Designing a minibinder against a haloacid dehalogenase

The target is a haloacid dehalogenase from a Chloroflexota bacterium, possibly a single domain of it: MFLLDVDNTLLNNDRLKQDVAQHLQELLGADRSTRFWQLYEEVRTEREFVDYPLTIERLDQEYAREGLRETLRSYLFNLPFAGYLYPGALEAIRYLKSFGLVAILSDGDPVFQPLKIRKCGLESAVDGHVMIFVHKEHELPSVFTRYPADHYVVVDDKPRILSALERFCPTEFTTVLVMQGKYATPDDYSPRPDDIVPSIADVCGLSLDQLTGVA

The starting design is a 93-residue minibinder: MSRPMKSYERFQALHAAKVEIRDQLEADLAAARTEEERFAIREVVREELLRRADFTEEEAERYDRKQARKAAKFPGPAPLFVLSPRYLRSRLR

In silico complex, binder last:
Amino acid sequence: MFLLDVDNTLLNNDRLKQDVAQHLQELLGADRSTRFWQLYEEVRTEREFVDYPLTIERLDQEYAREGLRETLRSYLFNLPFAGYLYPGALEAIRYLKSFGLVAILSDGDPVFQPLKIRKCGLESAVDGHVMIFVHKEHELPSVFTRYPADHYVVVDDKPRILSALERFCPTEFTTVLVMQGKYATPDDYSPRPDDIVPSIADVCGLSLDQLTGVA
Amino acid sequence: MSRPMKSYERFQALHAAKVEIRDQLEADLAAARTEEERFAIREVVREELLRRADFTEEEAERYDRKQARKAAKFPGPAPLFVLSPRYLRSRLR
């Protein structure tokens, strides 16, 4: 069983956010763009995750303007998401599917994150096997119930997440760190990853023995 | 209950036991004068950890084998906790 992260593992979310920041200033002007990012941070602190739909709703309420909600939702929900996939992401999914079931294990909101996963082509690539949680490292019982298996392979860009998932299932998990995120410092977290690869494309270089922990 | 769920619960108990025992184990090892004394101290802690977490010797062996493979990839100090007799005996070399 393979459990794949999305943001900065399969899809370059840092570049997506960077492009959004640039284009929002053009779309809204400086004052409303600045206020959007203030609300974005307030919502992220309150919710403990990024929530674009709630951020949009709050901005629309502060500026009693017709169409602001629709303008921002139309922009954000129609981004060219497929263009943000890392090179080799779909190939890595096909490679792993040759060995077993592949599912997405992602954190995110219930509206924007599923839409992003669908519109970038990842939902189709994993045959609809998508799990989205608020704190996925606390949801192992739900994962085991929905996708029972003897062994799980987790691919993620965050050492903290890999360590948290392995801590209580070290013999049932193989963890693979992809060095594509800003969190690529595995030395701060224990247990350390079983494998480290520079990119998602390099997952295709891992043998079945490495993926099962037999090697 | 599935094997992964049983493992999940047992390792939660193991983690809690390690937190409770860590300071005393470190103090006992520091006070020990010989490798034979350190081996005896680690053997007592090993048996207590397996008892608290309801581990089989096979599960302990699989865990330590995985830790040994990681230690080969990421050189560093030997682990404070060892769960299998095979890997505990390797400390007497």

The site combines a hydrophobic patch on the target (Leu140, Pro141, Phe144, Phe168, Cys169 and Pro170) with charged residues, including Glu166, Glu172, Arg192, Asp194 and Asp195. The binder's first helix lies against the patch, while its third helix and the following loop reach toward Glu166 and residues 192 to 196. Below, positions under 100 belong to the binder and higher ones to the target.

All structures and binding effects here are computed, not measured. Each mutant is built on, and compared with, the best design so far, called the template.

1. In the Gln12Phe mutant, the interaction with the target is predicted to be much weaker. Gln12, in the first helix, rests against the target's Phe168. An aromatic neighbor might seem to suit that ring, but the mutant has no reliable docked structure, so the contacts cannot say what goes amiss. The starting design remains the template.

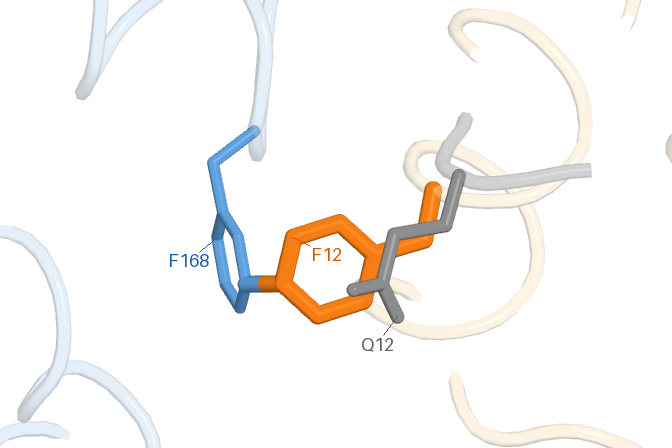
Gln12Phe beside the target's Phe168, with the old side chain in gray, the new one in orange and target residues in blue. Each close-up shows one of several predicted models, with close polar atoms joined by dashes; the discussion ignores those that don't recur across predictions.

2. In simulations, the mutant combining Phe11Thr, Tyr63Asn and Lys70Arg is predicted to bind far less favorably than the template. Phe11 lies against Phe168 and Pro170, Tyr63 also touches Pro170, and Lys70 forms salt bridges with Glu166 and Asp194. Replacing both rings near Pro170 with small polar groups may be costly, but the placement is uncertain and no single swap can be blamed.

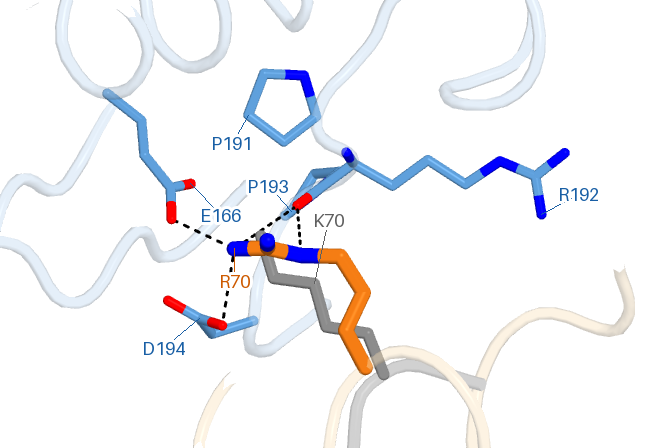
Lys70Arg with the target's Glu166, Arg192 and Asp194.

3. With Phe11His, the complex is predicted to form more readily. Histidine sits against Phe168 and Pro170 just as phenylalanine does, so the contacts alone do not explain the gain. A smaller ring with polar nitrogens may be better suited to a spot bordering Thr171 and Glu172. This mutant becomes the template.

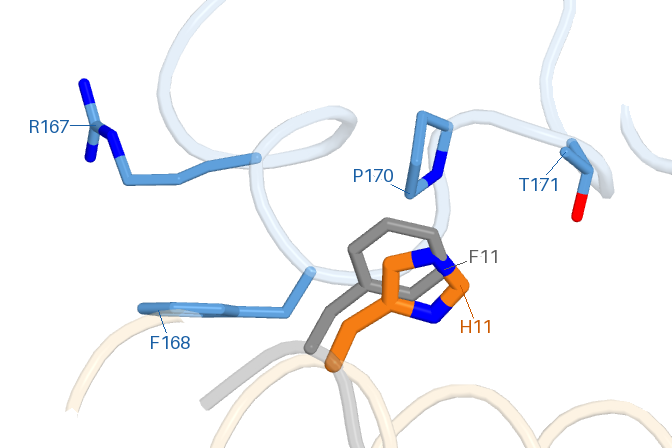
Phe11His with the target's Arg167, Phe168, Pro170 and Thr171.

4. Tyr8Trp weakens the modelled interaction. Tryptophan keeps tyrosine's contacts with Pro141, Phe144, Phe168 and Cys169 but loses Leu140. Nearby, the binder's Pro4 leaves Phe144 and Tyr152, and Met5 leaves Pro141. His11 gains Cys169 and a hydrogen bond to Thr171, and Gln12 bonds to the Phe168 backbone. The helix seems to shift, giving up more than it gains, and the template stays.

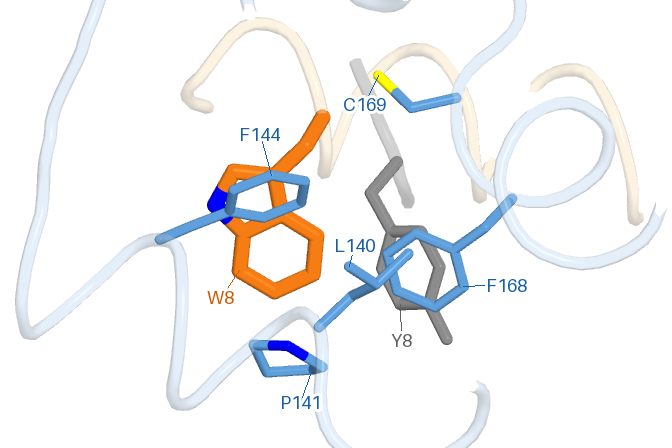
Tyr8Trp among the target's Leu140, Pro141, Phe144, Phe168 and Cys169.

5. The mutant carrying Arg3Met, His11Phe and Phe74Met is computed to bind far less favorably than the template. Arg3 only grazes Asp150 and Glu172, while Phe74, in the loop after the third helix, lies against Arg192 and Ile196. Returning to Phe11 undoes an earlier gain, but with three swaps and no dependable model of the complex, the loss cannot be apportioned.

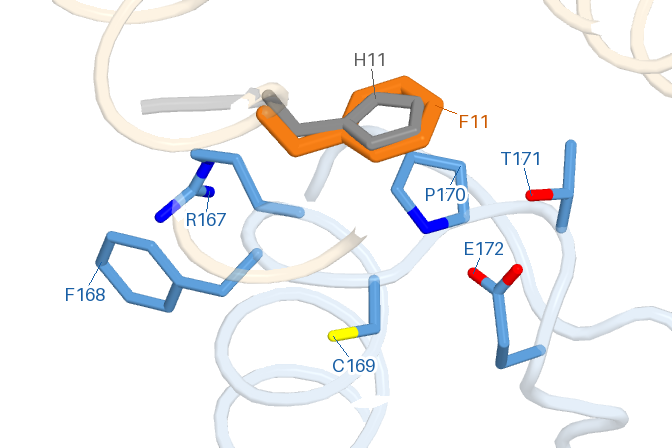
His11Phe beside the target's Phe168, Pro170, Thr171 and Glu172.

6. With Gln12Gly, the complex is expected to form less readily. Glycine has no side chain and hardly reaches Phe168, against which glutamine rests; it also tends to destabilize helices. Pro4 and Met5 lose the same contacts as in mutant 4, and His11 makes the same gains, so that rearrangement is not peculiar to tryptophan. Gln12 stays.

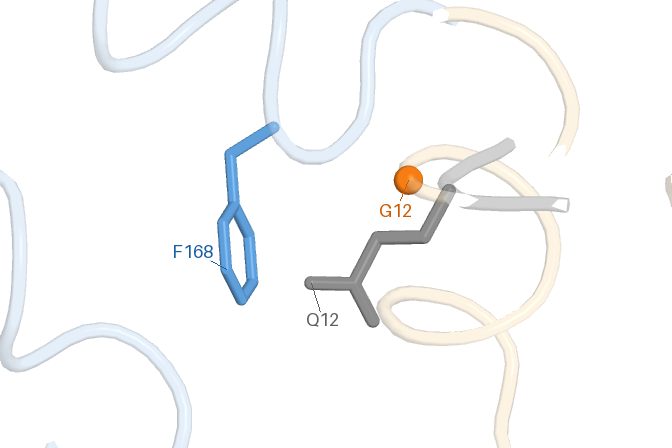
Gln12Gly next to the target's Phe168.

7. In the Phe74Gln mutant, the predicted interaction is greatly weakened. Phenylalanine offers Arg192 and Ile196 a broad, flat surface, which a flexible amide cannot match. That is a plausible cause, though the mutant cannot be placed on the target with enough certainty to check it. The swap is dropped.

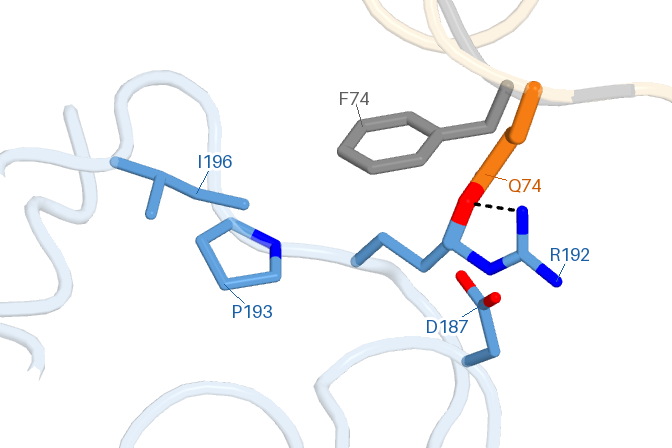
Phe74Gln near the target's Arg192, Pro193 and Ile196.

8. In simulations, the mutant with Ser7Arg, Tyr8Trp and Phe74Tyr is predicted to bind more favorably than the template. Arg7 turns serine's hydrogen bond with Glu172 into a salt bridge and also reaches the Ala149 backbone. Trp8 covers Pro141, Phe144 and Phe168, giving up Leu140 and Cys169. Tyr74 keeps Arg192 and trades Ile196 for Pro193, with a hydrogen bond to its backbone. His11 again gains Cys169 and Thr171 as Pro4 and Met5 lose contacts.

Since Tyr8Trp alone is unfavorable, the other swaps probably offset or accommodate it, but their shares are unknown. All three enter the template.

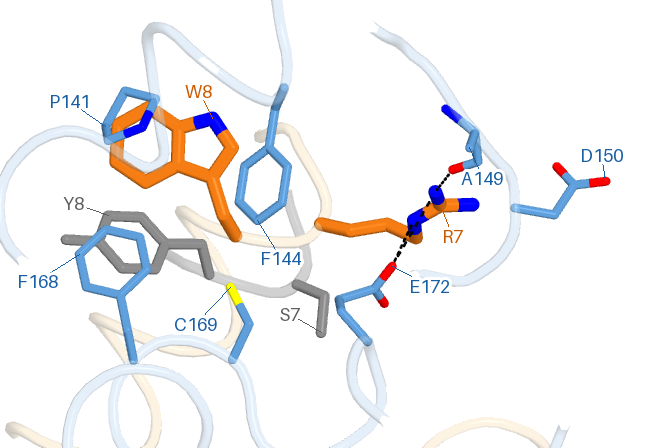
Tyr8Trp and Ser7Arg with the target's Pro141, Phe144, Ala149, Phe168 and Glu172.

9. With Arg7Lys, Lys66His and Arg69Tyr together, the complex is predicted to form much less readily. Lys7 keeps the Glu172 salt bridge but misses Ala149. His66 retains hydrogen bonds to Asp194 and the Pro170 backbone, yet loses lysine's salt bridges to Glu166 and Asp194 and its bond to the Phe173 backbone. Tyr69 exchanges arginine's backbone bonds at Gly213 and Val214 for a bond to Asp195.

Lys73 gains a salt bridge to Asp195, while Tyr63 leaves Pro170. Removing positive charge from this acidic area is a likely cost, although no swap is isolated. None is kept.

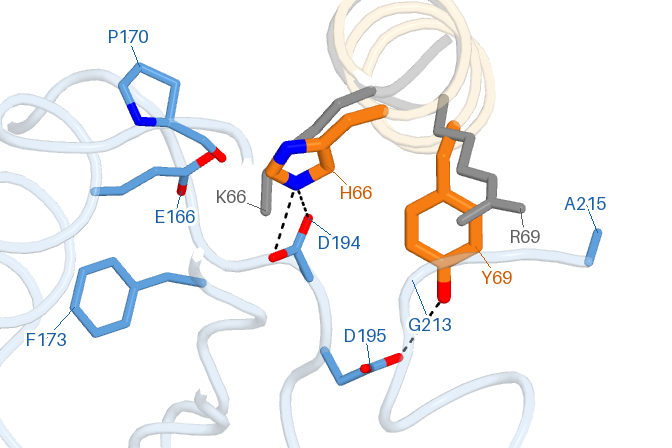
Lys66His and Arg69Tyr with the target's Glu166, Pro170, Asp194, Asp195 and Gly213.

10. Tyr74Arg sharply weakens the computed interaction. Tyrosine lies against Arg192 and Pro193 and bonds to the Pro193 backbone. Arginine removes the ring and would bring a positive charge close to Arg192. Either could matter, but no trustworthy arrangement of the complex emerges to distinguish them.

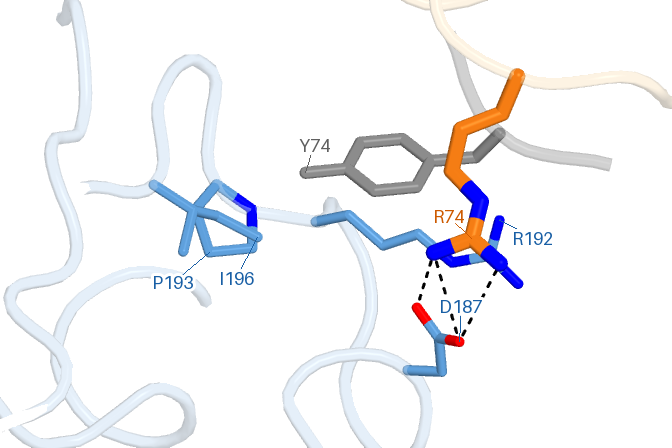
Tyr74Arg near the target's Asp187, Arg192 and Pro193.

11. The Lys73Arg mutant is modelled to bind about as favorably as the template. Lys73, on the third helix, only brushes Pro193 and Asp194. Arginine extends that light touch to Asp195 and Ile196 without making a firm contact. Keeping the charge at a loosely engaged position appears to change little, and lysine stays.

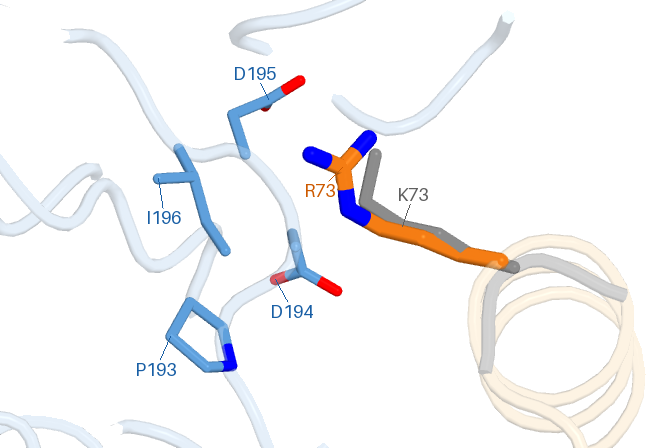
Lys73Arg beside the target's Pro193, Asp194, Asp195 and Ile196.

12. With Tyr74Thr, the complex is expected to form far less readily. Threonine touches Arg192 and hydrogen-bonds to it, but loses tyrosine's hold on Pro193. On the third helix, Lys66 stops leaning on Pro170, while Lys73 gains a bond to the Asp194 backbone. The new hydrogen bonds apparently cannot make up for the ring, so Tyr74 stays.

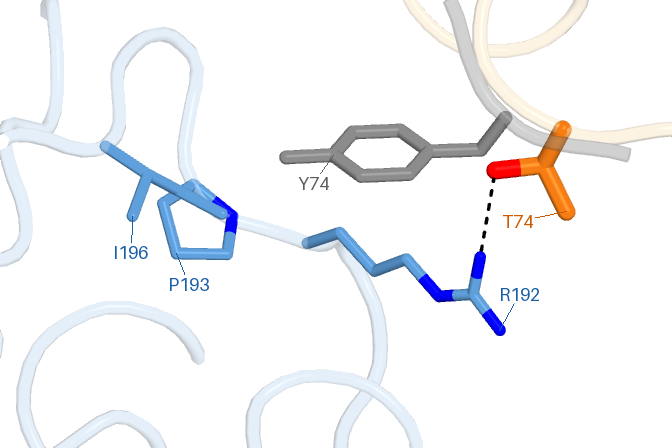
Tyr74Thr with the target's Arg192, Pro193 and Ile196.

13. In the Tyr74Gln mutant, the interaction is predicted to be much weaker. Glutamine is longer than threonine, yet it likewise bonds to Arg192 and misses Pro193. Lys70 picks up Pro191 and Lys73 bonds to the Asp194 backbone, but Lys66 loses its snug fit against Glu166 and Pro170. Together with mutant 7, this suggests that extra reach is no substitute for an aromatic surface.

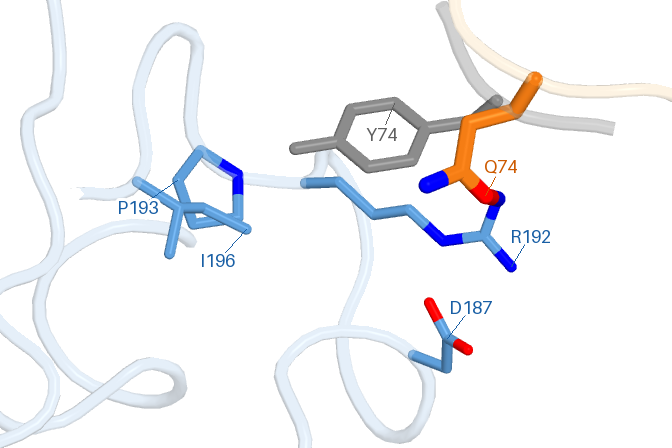
Tyr74Gln near the target's Asp187, Arg192 and Pro193.

14. In simulations, the Trp8Arg mutant is expected to bind far less favorably than the template. Of tryptophan's partners, Pro141, Phe144 and Phe168, arginine keeps only Phe144. Gln12 also loses its hold on Phe168, and Arg69 no longer rests on Val214. A charged, flexible side chain seems a poor cover for this hydrophobic patch, and Trp8 is retained.

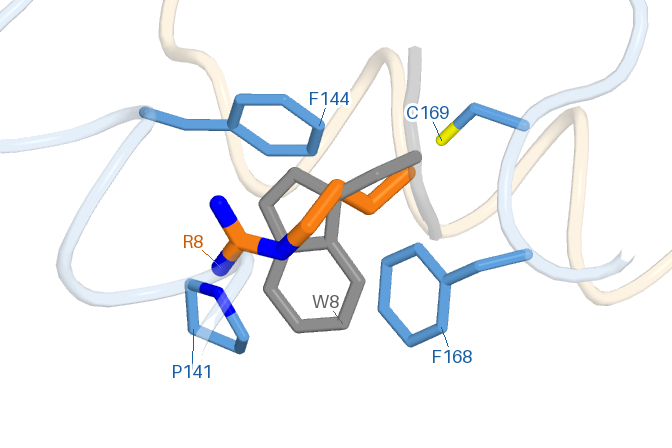
Trp8Arg facing the target's Pro141, Phe144, Phe168 and Cys169.

15. With Gln12Phe on the current template, the complex is predicted to form more readily. Phenylalanine gives up glutamine's contact and backbone bond with Phe168 and settles against Leu140, Pro141 and Cys169. His11 adds a hydrogen bond to Glu172, and His15 one to the Arg167 backbone. These gains seem to outweigh the contacts lost between Trp8 and Phe168, Tyr63 and Thr171, and Lys66 and Glu166. The mutant becomes the template.

The same swap fares very poorly in mutant 1, so its effect depends on the surrounding sequence. Phe12 may use space at Leu140 and Cys169 that Tyr8 occupies and Trp8 leaves open, but the two backgrounds also differ at positions 7, 11 and 74.

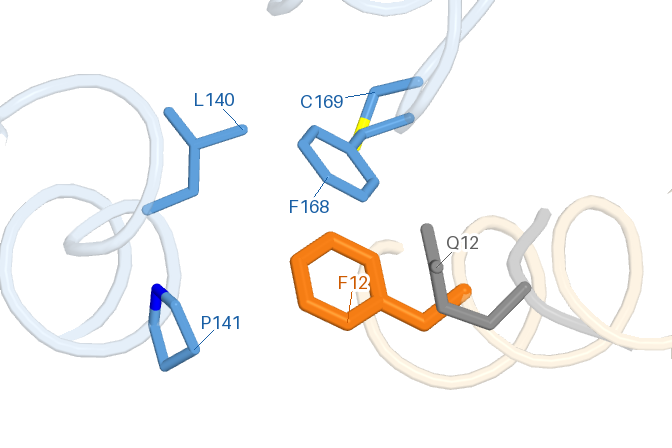
Gln12Phe among the target's Leu140, Pro141, Phe168 and Cys169.

16. Phe12Leu weakens the modelled interaction. Leucine touches Phe168 and Cys169 but loses Leu140 and Pro141, and His11 slips off Pro170. Hydrophobicity alone appears insufficient: on this template, the larger ring probably spans the patch better. Phe12 stays.

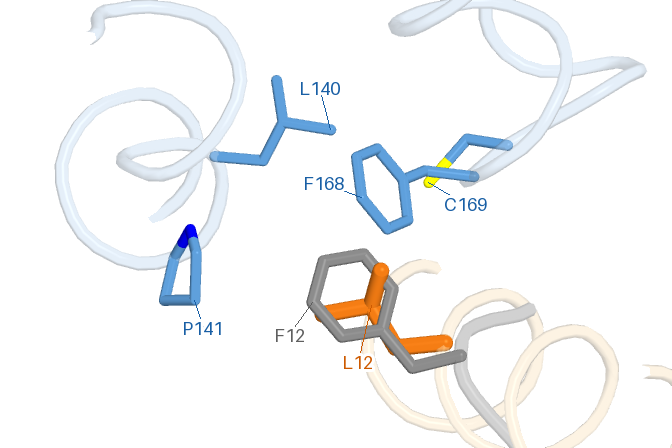
Phe12Leu with the target's Leu140, Pro141, Phe168 and Cys169.

17. The Lys70Tyr mutant is computed to bind far less favorably than the template. Lys70 bridges Glu166 and Asp194 and bonds to the Arg192 backbone. A bulky, neutral ring cannot supply those salt bridges, which is the likely reason, though the mutant's position on the target is unresolved. Lysine is kept.

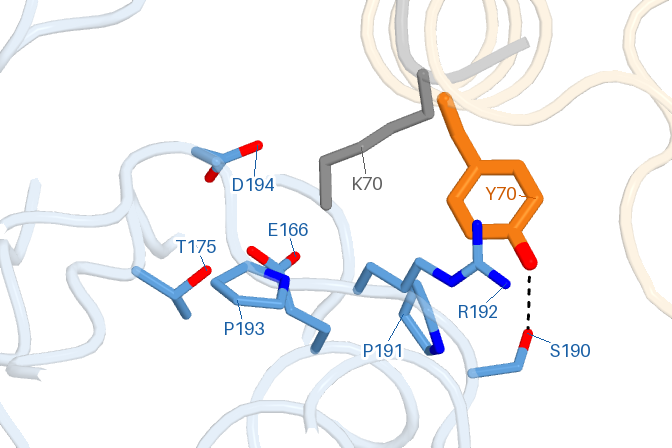
Lys70Tyr near the target's Glu166, Arg192 and Asp194.

18. With Tyr74Asn, the complex is predicted to form much less readily. Like threonine and glutamine, asparagine touches and hydrogen-bonds to Arg192 but loses the bond to the Pro193 backbone. Lys70 shifts its packing from Asp194 to Pro191. Once again a polar group seems unable to replace the ring, and the template stands.

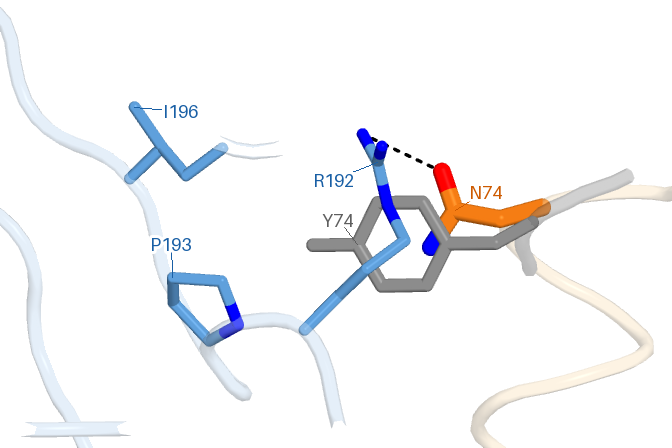
Tyr74Asn beside the target's Arg192, Pro193 and Ile196.

The best design overall is mutant 15, which carries Ser7Arg, Tyr8Trp, Phe11His, Gln12Phe and Phe74Tyr. Its interface is modelled with confidence, and it is predicted to bind far better than the starting design.

Its sequence is: MSRPMKRWERHFALHAAKVEIRDQLEADLAAARTEEERFAIREVVREELLRRADFTEEEAERYDRKQARKAAKYPGPAPLFVLSPRYLRSRLR

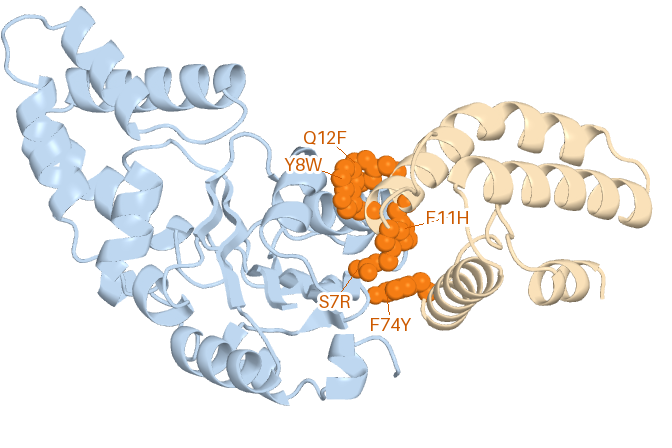
The whole final complex, with the target in pale blue, the binder in pale orange and side chains that differ from the start as orange spheres.

What does this target want from a binder? On the first helix, the predictions favor aromatic cover for the hydrophobic patch: Trp8 on Pro141 and Phe144, and Phe12 on Leu140, Pro141 and Cys169. Both depend on context, since each is unfavorable when first tried alone. At the polar edge, they favor His11, which can lie against Pro170 while hydrogen-bonding to Thr171 and Glu172. Arg7 complements Glu172, though its benefit is never isolated.

On the third helix, the predictions favor keeping Lys66 and Lys70 opposite Glu166 and Asp194, with firmer evidence for Lys70, the only one of the pair swapped alone. Position 73 accepts lysine or arginine. In the following loop, position 74 appears to need an aromatic ring against Arg192, with tyrosine also bonding to the Pro193 backbone.

The predictions disfavor arginine at position 8, glycine or leucine at 12, tyrosine at 70, and threonine, asparagine, glutamine or arginine at 74, where even a new hydrogen bond to Arg192 does not make up for the lost ring.